# Editing an antibody Fv against a thioredoxin fold protein

Target, a thioredoxin fold domain-containing protein from Acytosteliaceae: MAKQTLRITSTDQFESTVAQALATSDPVFVVFISTLNEDGIFWCPDCRVSDPVFKKAFDELENYCLVECAIQRDGYKGNPEHPYRTHPRIQLKGIPTLMSWKQDTQSKFAEDECGNFEKVSAFLKANL

Starting antibody Fv: VH: EVQLVESGGGLVQPGGSLRLSCAASGFTISDKRIHWVRQAPGKGLEWVASIKSSKGSTSYADSVKGRFTISADTSKNTAYLQMNSLRAEDTAVYYCARRSVTEIYGLFYRLIVYFDYWGQGTLVTVSS VL: DIQMTQSPSSLSASVGDRVTITCRASQSIDVGLAWYQQKPGKAPKLLIYSADKLQSGVPSRFSGSRSGTDFTLTISSLQPEDFATYYCQQRDGTLWTFGQGTKVEIK

Here is the predicted structure of the unmutated complex.
């Protein structure tokens, strides 16, 4: 009962969803990850590599809420005005991106390191 | 009862053409992605092509691109594989198979895809 | 392209034996692996989907498991009707890949 994932596919849902997560859970994490293509596989290859790493690392935790922010390829690739890229607390530079989320602060894991289990696991544990 | 029935196999000379049919019953063919998978005598399974007729989406293995065309006639609930420029290595039993999808609500949203129903197969022999 | 390396290529075992067949993916495929049984002269039959989920109507002596990119099909107590070739299967984008097969022969 202490682990959950809240899933959103629209940037409009982000603020209300993280507010819900913070009201009911501690710690709260956010992952920006691609949507699935028609064959049910992440359209972003880096997301395919990171997925088992994230699964293994989050399996080590007893309590959390994860907000899964799924990003469609259309409207994101090549668009510097994407709402997650311009968002002052997110400033998304690539996917996947892992963050710890607090009421007034946040921490962002190194984006090119999401395939490294030891570093992902250390980041999660440092932000409990 | 879900059934798939292949037909149209036979003996053909190299360079020739054949059209295979996959008649579906127990479901509407436009609701599912239909695949062709072949098996050369004494060999393993090799994926050939797929179609989602409702979207007009097709895909092909490299070994058959430009030579084979997959299509569907929803009024007859039937998928087809038009095989041109046939070669000796195309000799195989050709199966049609239905893709099934299972949603997984784990750490991330996922789709798992597999073939839940197969036809009996139709033999294509390419020989002079 | 993702290659599936299936081992062994064949095995012989006695009725009642525990049999283990392995597929290794060359890259991460998540849990997107299925196992099929094919008896001589017959079409393949789905046994296991999502790496470890048993298809309806398949005997409980069949099970699947995963460790990273290594996937295992286990038959806990081999029966005479389990004489067959077993294939693993995954996809990479729109391309589908099968392991080369494992032929199980009953002594």
């Amino acid at each position: 009962m202490a682990k959950q994932t809240l899933r959103i596919t629209s940037t409009d849902q982000f603020e209300s969803t993280v507010a819900q997560a913070l009201a009911t859970s501690d710690p709260v994490f956010v992952v920006f990850i691609s949507t699935l293509n028609e064959d049910g596989i992440f359209w972003c290859p880096d997301c395919r590599v990171s997925d088992p790493v994230f699964k293994k690392a989050f399996d080590e935790l007893e309590n959390y809420c994860l907000v899964e922010c799924a990003i469609q390829r259309d409207g994101y690739k090549g668009n510097p005005e994407h709402p997650y890229r311009t968002h002052p607390r997110i400033q998304l530079k690539g996917i996947p991106t892992l963050m710890s989320w607090k009421q007034d602060t946040q921490s962002k894991f190194a984006e090119d390191e999401c395939g490294n289990f030891e570093k992902v696991s250390a980041f999660l544990k440092a932000n409990l | 009862e879900v059934q798939l029935v292949e037909s149209g196999g036979g003996l053909v000379q190299p360079g020739g053409s054949l059209r295979l049919s996959c008649a579906a019953s127990g479901f509407t063919i436009s609701d599912k992605r239909i695949h062709w998978v072949r098996q050369a005598p004494g060999k393993g399974l090799e994926w050939v092509a797929s179609i989602k007729s409702s979207k007009g989406s097709t895909s092909y293995a490299d070994s058959v691109k430009g030579r084979f065309t997959i299509s569907a006639d929803t009024s007859k609930n039937t998928a087809y594989l038009q095989m041109n420029s046939l070669r000796a290595e195309d000799t195989a039993v050709y199966y049609c198979a239905r893709r099934s999808v299972t949603e997984i609500y784990g750490l991330f949203y996922r789709l798992i895809v597999y073939f839940d129903y197969w036809g009996q197969g139709t033999l294509v022999t390419v020989s002079s | 392209d993702i290659q599936m390396t299936q081992s062994p290529s064949s095995l012989s075992a006695s009725v009642g034996d525990r049999v283990t067949i392995t597929c290794r993916a060359s890259q991460s495929i998540d849990v997107g692996l299925a196992w099929y049984q094919q008896k001589p002269g017959k079409a393949p039959k789905l046994l296991i989907y999502s790496a470890d989920k048993l298809q309806s109507g398949v005997p409980s002596r069949f099970s699947g498991s995963r460790s990273g990119t290594d996937f295992t099909l286990t038959i806990s107590s081999l029966q005479p009707e389990d004489f067959a070739t077993y294939y693993c299967q995954q996809r990479d984008g729109t391309l589908w890949t099968f392991g080369q097969g494992t032929k199980v022969e009953i002594k």

The site comprised a target loop carrying acidic Glu38 and Asp39, a helical stretch from Arg48 to Asp59, and neighbouring strands. The third heavy-chain binding loop, CDR-H3, laid Leu107 and Phe108 against a hydrophobic patch that included target Val31, Phe54 and Leu66. All structures and changes in binding described here were predicted, not measured. Residues are numbered sequentially along each chain, not by an antibody scheme.

## CDR-H3 and the adjacent light-chain loops

The first candidate combined heavy-chain L111M with light-chain D30Y. Leu111 had rested against target Leu36 and Gly40, while Asp30 had no regular partner. The predicted effect of the pair was weaker binding than in the starting design. The complex could not be modelled reliably, so the cause remained unclear.

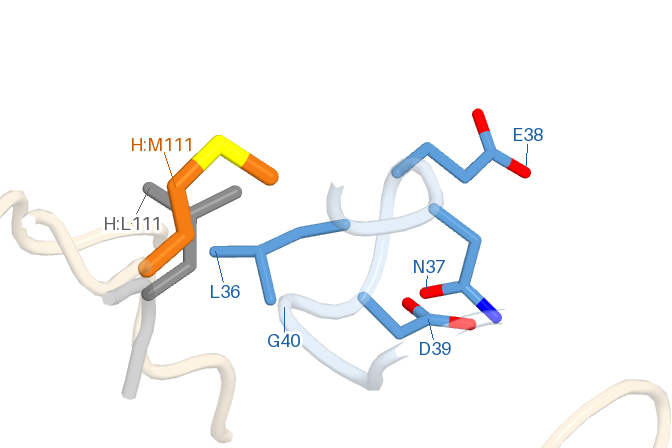
Heavy-chain L111M beside target Leu36 to Gly40, with the old side chain gray, the new one orange and target residues blue. Here and below, any dashes link polar atoms that lie close in one sampled model; a bond that most other predictions lack is treated as absent in the text.

Heavy-chain F108Y and L111T came next. Phe108 had touched target Val31, Ile33, Phe54, Leu66 and Glu68, and Leu111 had touched Leu36 and Gly40. The resulting complex was expected to be looser than with the starting design. Its geometry was uncertain; adding hydroxyl groups at largely nonpolar contacts may have been costly, but neither edit was isolated.

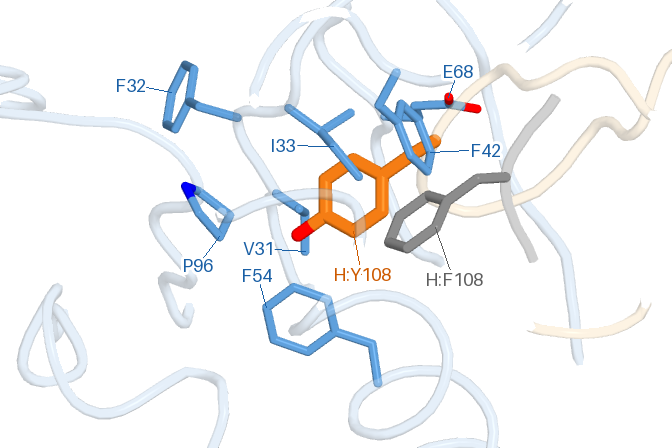
Heavy-chain F108Y, overlaid on the earlier pose, among target Val31, Ile33, Phe54 and Glu68.

Light-chain D30N and D92Y replaced two aspartates that made no consistent contact with the target. The predicted grip of this candidate loosened. No dependable structure emerged to explain why.

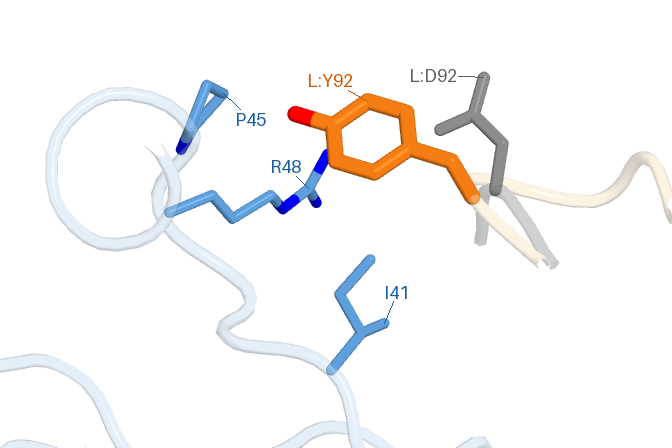
Light-chain D92Y, overlaid on the earlier pose, near target Ile41, Pro45 and Arg48.

Heavy-chain L111R was paired with light-chain R91K. Leu111 had lain against target Leu36 and Gly40, and Arg91 against Asp39 and Ile41. Together the edits were predicted to weaken binding, leaving the starting design in place. The binder's placement was again unresolved, but extra positive charge near the acidic loop was apparently not enough to help.

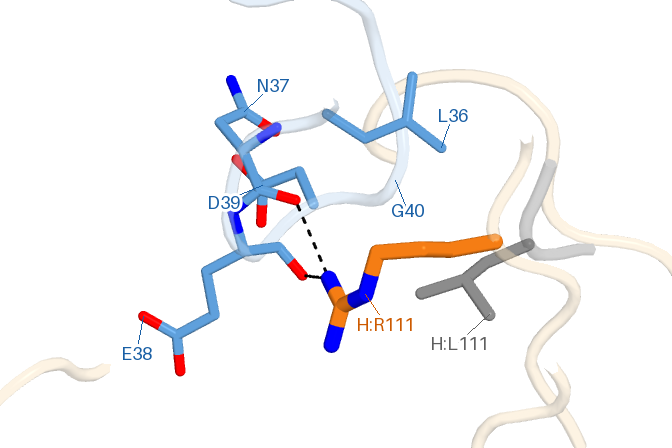
Heavy-chain L111R beside target Leu36 to Gly40.

Heavy-chain V113F and light-chain G93W enlarged two residues that had only grazed target Asp39 and Ile41, respectively. The predicted effect was much stronger binding, and this became the best design so far. Phe113 lay against target Asp39 and Gly40, while Trp93 covered Ile41, Phe42, Arg48 and Asp51. Elsewhere, heavy-chain Arg110 gained a salt bridge to target Glu68, and heavy-chain Arg33 lost its bridge to Glu38. The rings plausibly filled unused space around the target loop, although their separate contributions were unknown.

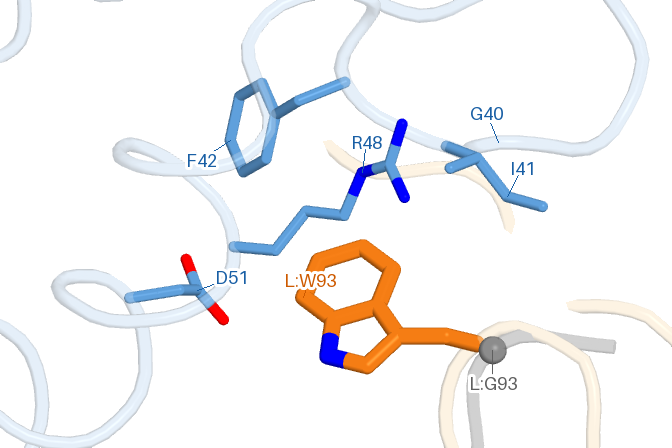
Light-chain G93W near target Ile41, Phe42, Arg48 and Asp51, with the old binder overlaid on the new pose.

## Heavy-chain contacts with the acidic loop

Heavy-chain R33L replaced a CDR-H1 arginine that by now formed a salt bridge with target Asp39. The complex bearing it was computed to be far looser than with the best design so far. Leu33 found no lasting contact, and heavy-chain Arg99 also lost its bridge to Asp39. Charge pairing at this aspartate therefore appeared important, and new CDR-H3 backbone hydrogen bonds to target Arg7 did not compensate.

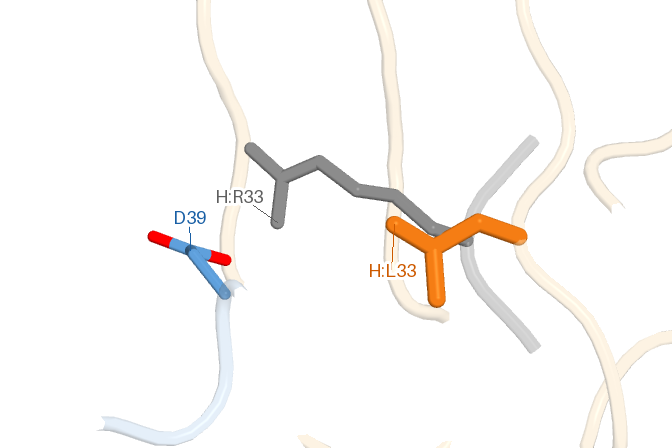
Heavy-chain R33L beside target Asp39.

Heavy-chain K52R, in CDR-H2, changed a lysine that formed a salt bridge with target Glu38. The modelled grip neither tightened nor loosened, and the edit was not kept. Arg52 preserved the bridge and added packing against Glu38, suggesting that either positive side chain could serve.

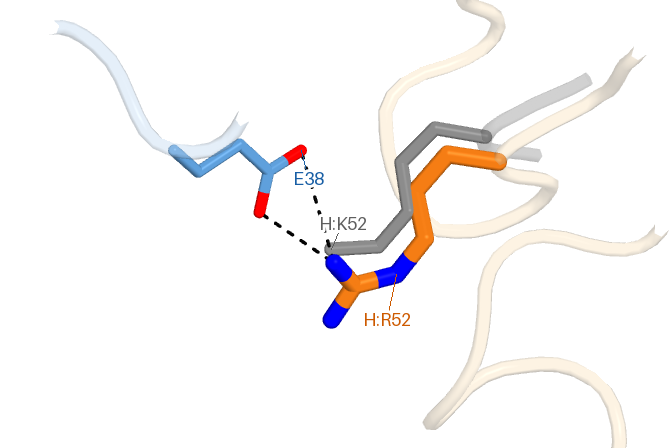
Heavy-chain K52R beside target Glu38.

## The helix around target Asp59

Light-chain S28Y altered a CDR-L1 serine that had only brushed target Lys55. The edit was computed to strengthen binding and was carried forward. Tyr28 lay along target Lys55, Lys56 and Asp59 and formed a hydrogen bond to Asp59. Tyrosine probably suited this charged surface because its ring can rest on the hydrocarbon stems of lysines while its hydroxyl meets a polar partner.

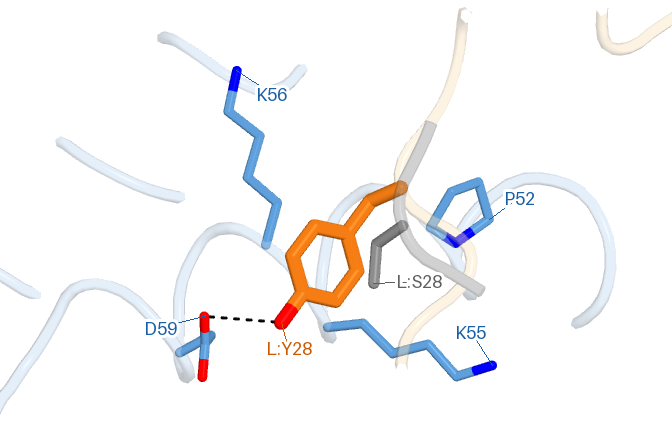
Light-chain S28Y beside target Pro52, Lys55, Lys56 and Asp59.

Heavy-chain G106R added a side chain where the CDR-H3 glycine had made a backbone hydrogen bond to target Arg7. The predicted effect was stronger binding, making this the best design so far. Arg106 gave up that bond but formed a salt bridge with target Asp59, which presumably outweighed any repulsion from nearby target Lys3.

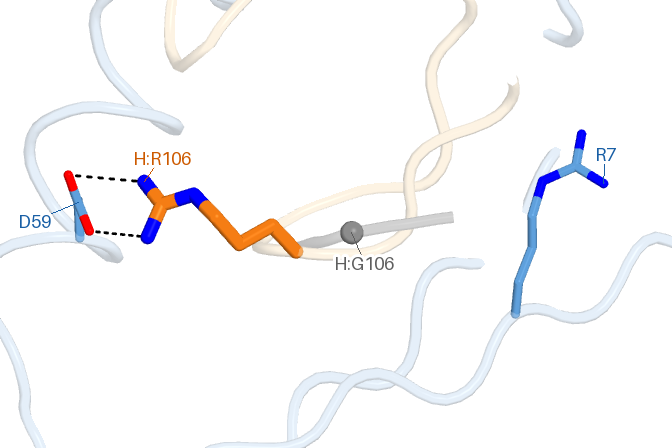
Heavy-chain G106R with target Arg7 and Asp59.

Light-chain Y28N replaced the tyrosine that now touched target Pro52, Lys55, Lys56 and Asp59. This complex was expected to be looser than with the best design so far, so tyrosine stayed. Asn28 retained the hydrogen bond to Asp59 and touched both lysines, but no longer packed against Pro52 or Asp59. The ring's broad surface thus seemed to matter beyond the hydrogen bond.

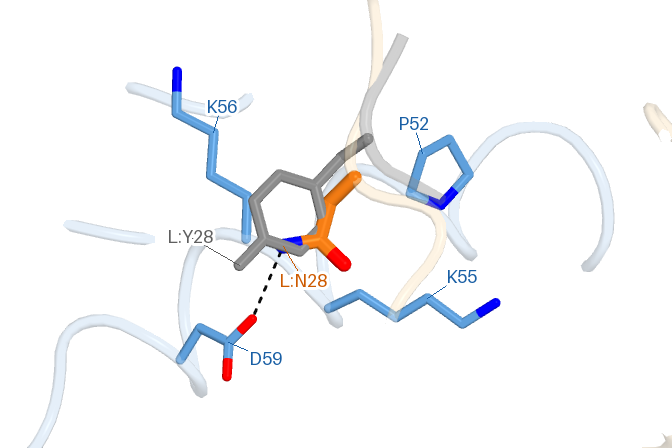
Light-chain Y28N beside target Pro52, Lys55, Lys56 and Asp59.

## The hydrophobic patch and its rim

Heavy-chain F108Y was then tried alone. Phe108 had been nestled among target Val31, Phe54, Lys55, Phe58, Leu66 and Glu68. The candidate's predicted grip loosened. Tyr108 formed a hydrogen bond to target Asp51 and met Ile33 and Phe42, but left Val31, Lys55, Phe58 and Leu66. Satisfying the hydroxyl probably drew the ring out of its hydrophobic seat.

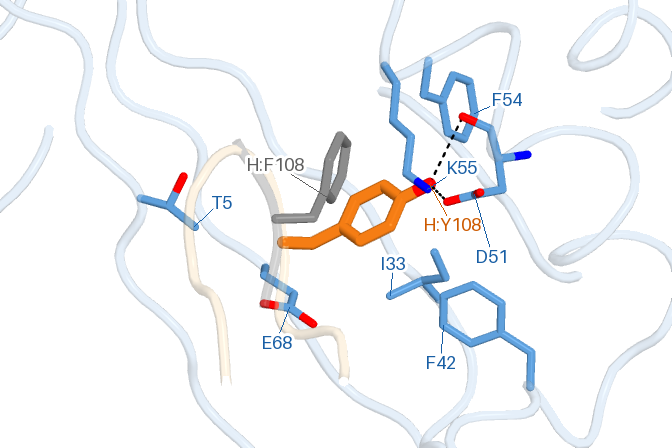
Heavy-chain F108Y among target Ile33, Phe42, Asp51, Phe54 and Glu68.

Heavy-chain Y109L changed a residue that lay against target Arg7 and Leu36 and bonded to Glu68 through its backbone. The edit was predicted to weaken binding greatly. Leu109 kept the backbone bond and the Arg7 contact but lost Leu36, and two light-chain contacts with the helix also disappeared. A flat ring may have fitted against Arg7 and supported CDR-H3 better than a branched side chain, though the contacts alone did not explain so large a drop.

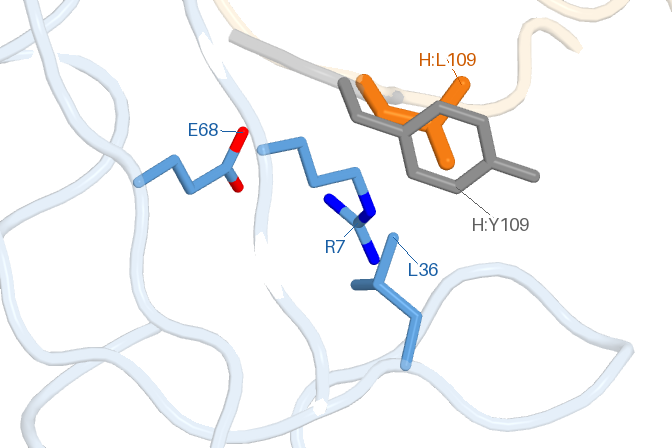
Heavy-chain Y109L with target Arg7, Leu36 and Glu68.

Heavy-chain L111Y enlarged a leucine that at this stage touched only target Gly40. Predicted binding was neither stronger nor weaker, and leucine was retained. Tyr111 made the same contact, so its extra bulk apparently added little. Heavy-chain Tyr109 lost target Leu36 here without evident cost, suggesting that this contact was not the main value of its ring.

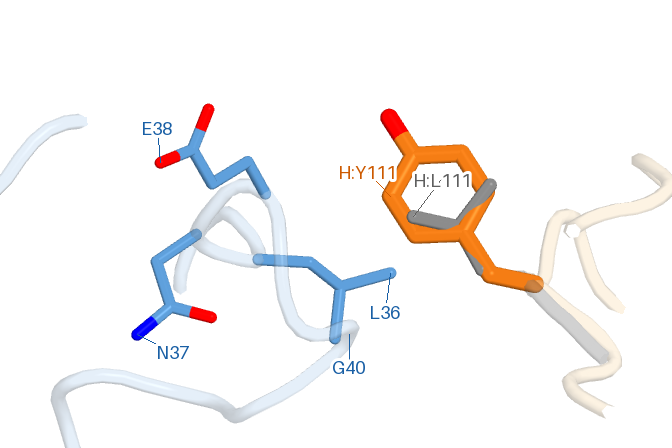
Heavy-chain L111Y beside target Leu36, Asn37, Glu38 and Gly40.

Light-chain D30Q neutralised an aspartate that had come to rest against target Lys55. The complex bearing it was computed to be looser than with the best design so far. Gln30 still touched Lys55, but heavy-chain Arg106 lost its salt bridge to target Asp59. A negative charge near the lysine may have helped position the binder on the helix.

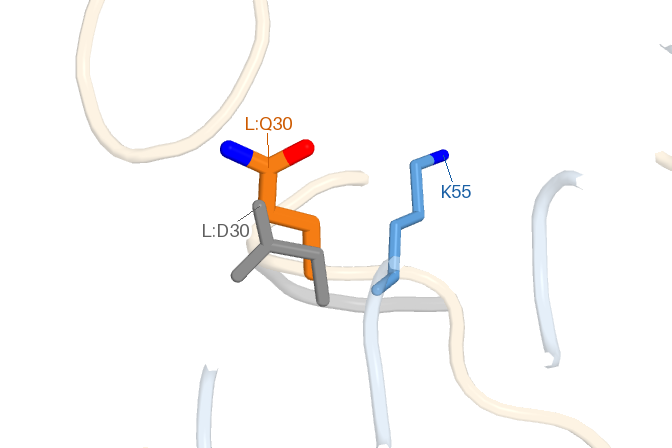
Light-chain D30Q beside target Lys55.

## The interface as a whole

The best design overall carried heavy-chain G106R and V113F with light-chain S28Y and G93W. It was predicted to bind far more strongly than the starting design, and its interface was modelled with confidence.

Final sequence: VH: EVQLVESGGGLVQPGGSLRLSCAASGFTISDKRIHWVRQAPGKGLEWVASIKSSKGSTSYADSVKGRFTISADTSKNTAYLQMNSLRAEDTAVYYCARRSVTEIYRLFYRLIFYFDYWGQGTLVTVSS VL: DIQMTQSPSSLSASVGDRVTITCRASQYIDVGLAWYQQKPGKAPKLLIYSADKLQSGVPSRFSGSRSGTDFTLTISSLQPEDFATYYCQQRDWTLWTFGQGTKVEIK

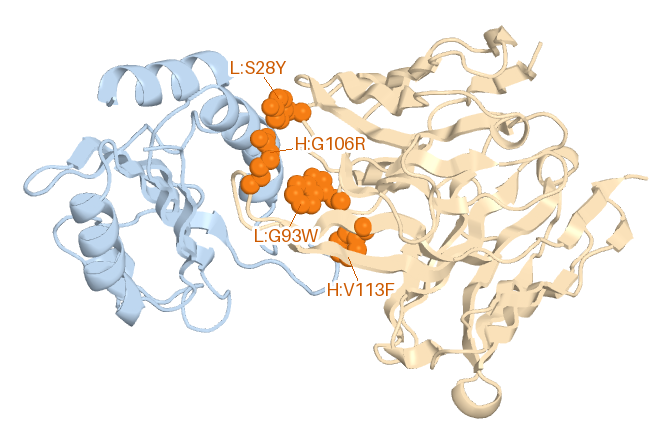
The final complex, with the target pale blue, the binder pale orange and side chains that differ from the start as orange spheres.

At the centre of the site, the predictions favoured phenylalanine at heavy-chain 108 for the hydrophobic patch and tyrosine at heavy-chain 109 beside target Arg7. Around these, they favoured aromatic residues where smaller ones had scarcely reached the target: tyrosine at light-chain 28 and, tested only together, heavy-chain Phe113 and light-chain Trp93.

They also favoured positive heavy-chain side chains opposite the target's acids: Arg33 at Asp39, lysine or arginine at position 52 for Glu38, and Arg106 at Asp59. Heavy-chain Arg99 and Arg110 supplied further salt bridges, and Leu107 further packing, but none was varied.

The predictions argued against removing the charge of heavy-chain Arg33 or light-chain Asp30, adding a hydroxyl to heavy-chain Phe108, or trading heavy-chain Tyr109 or light-chain Tyr28 for smaller side chains. Heavy-chain position 111 tolerated tyrosine without gain, while its other replacements fared worse but were seen only alongside a second edit.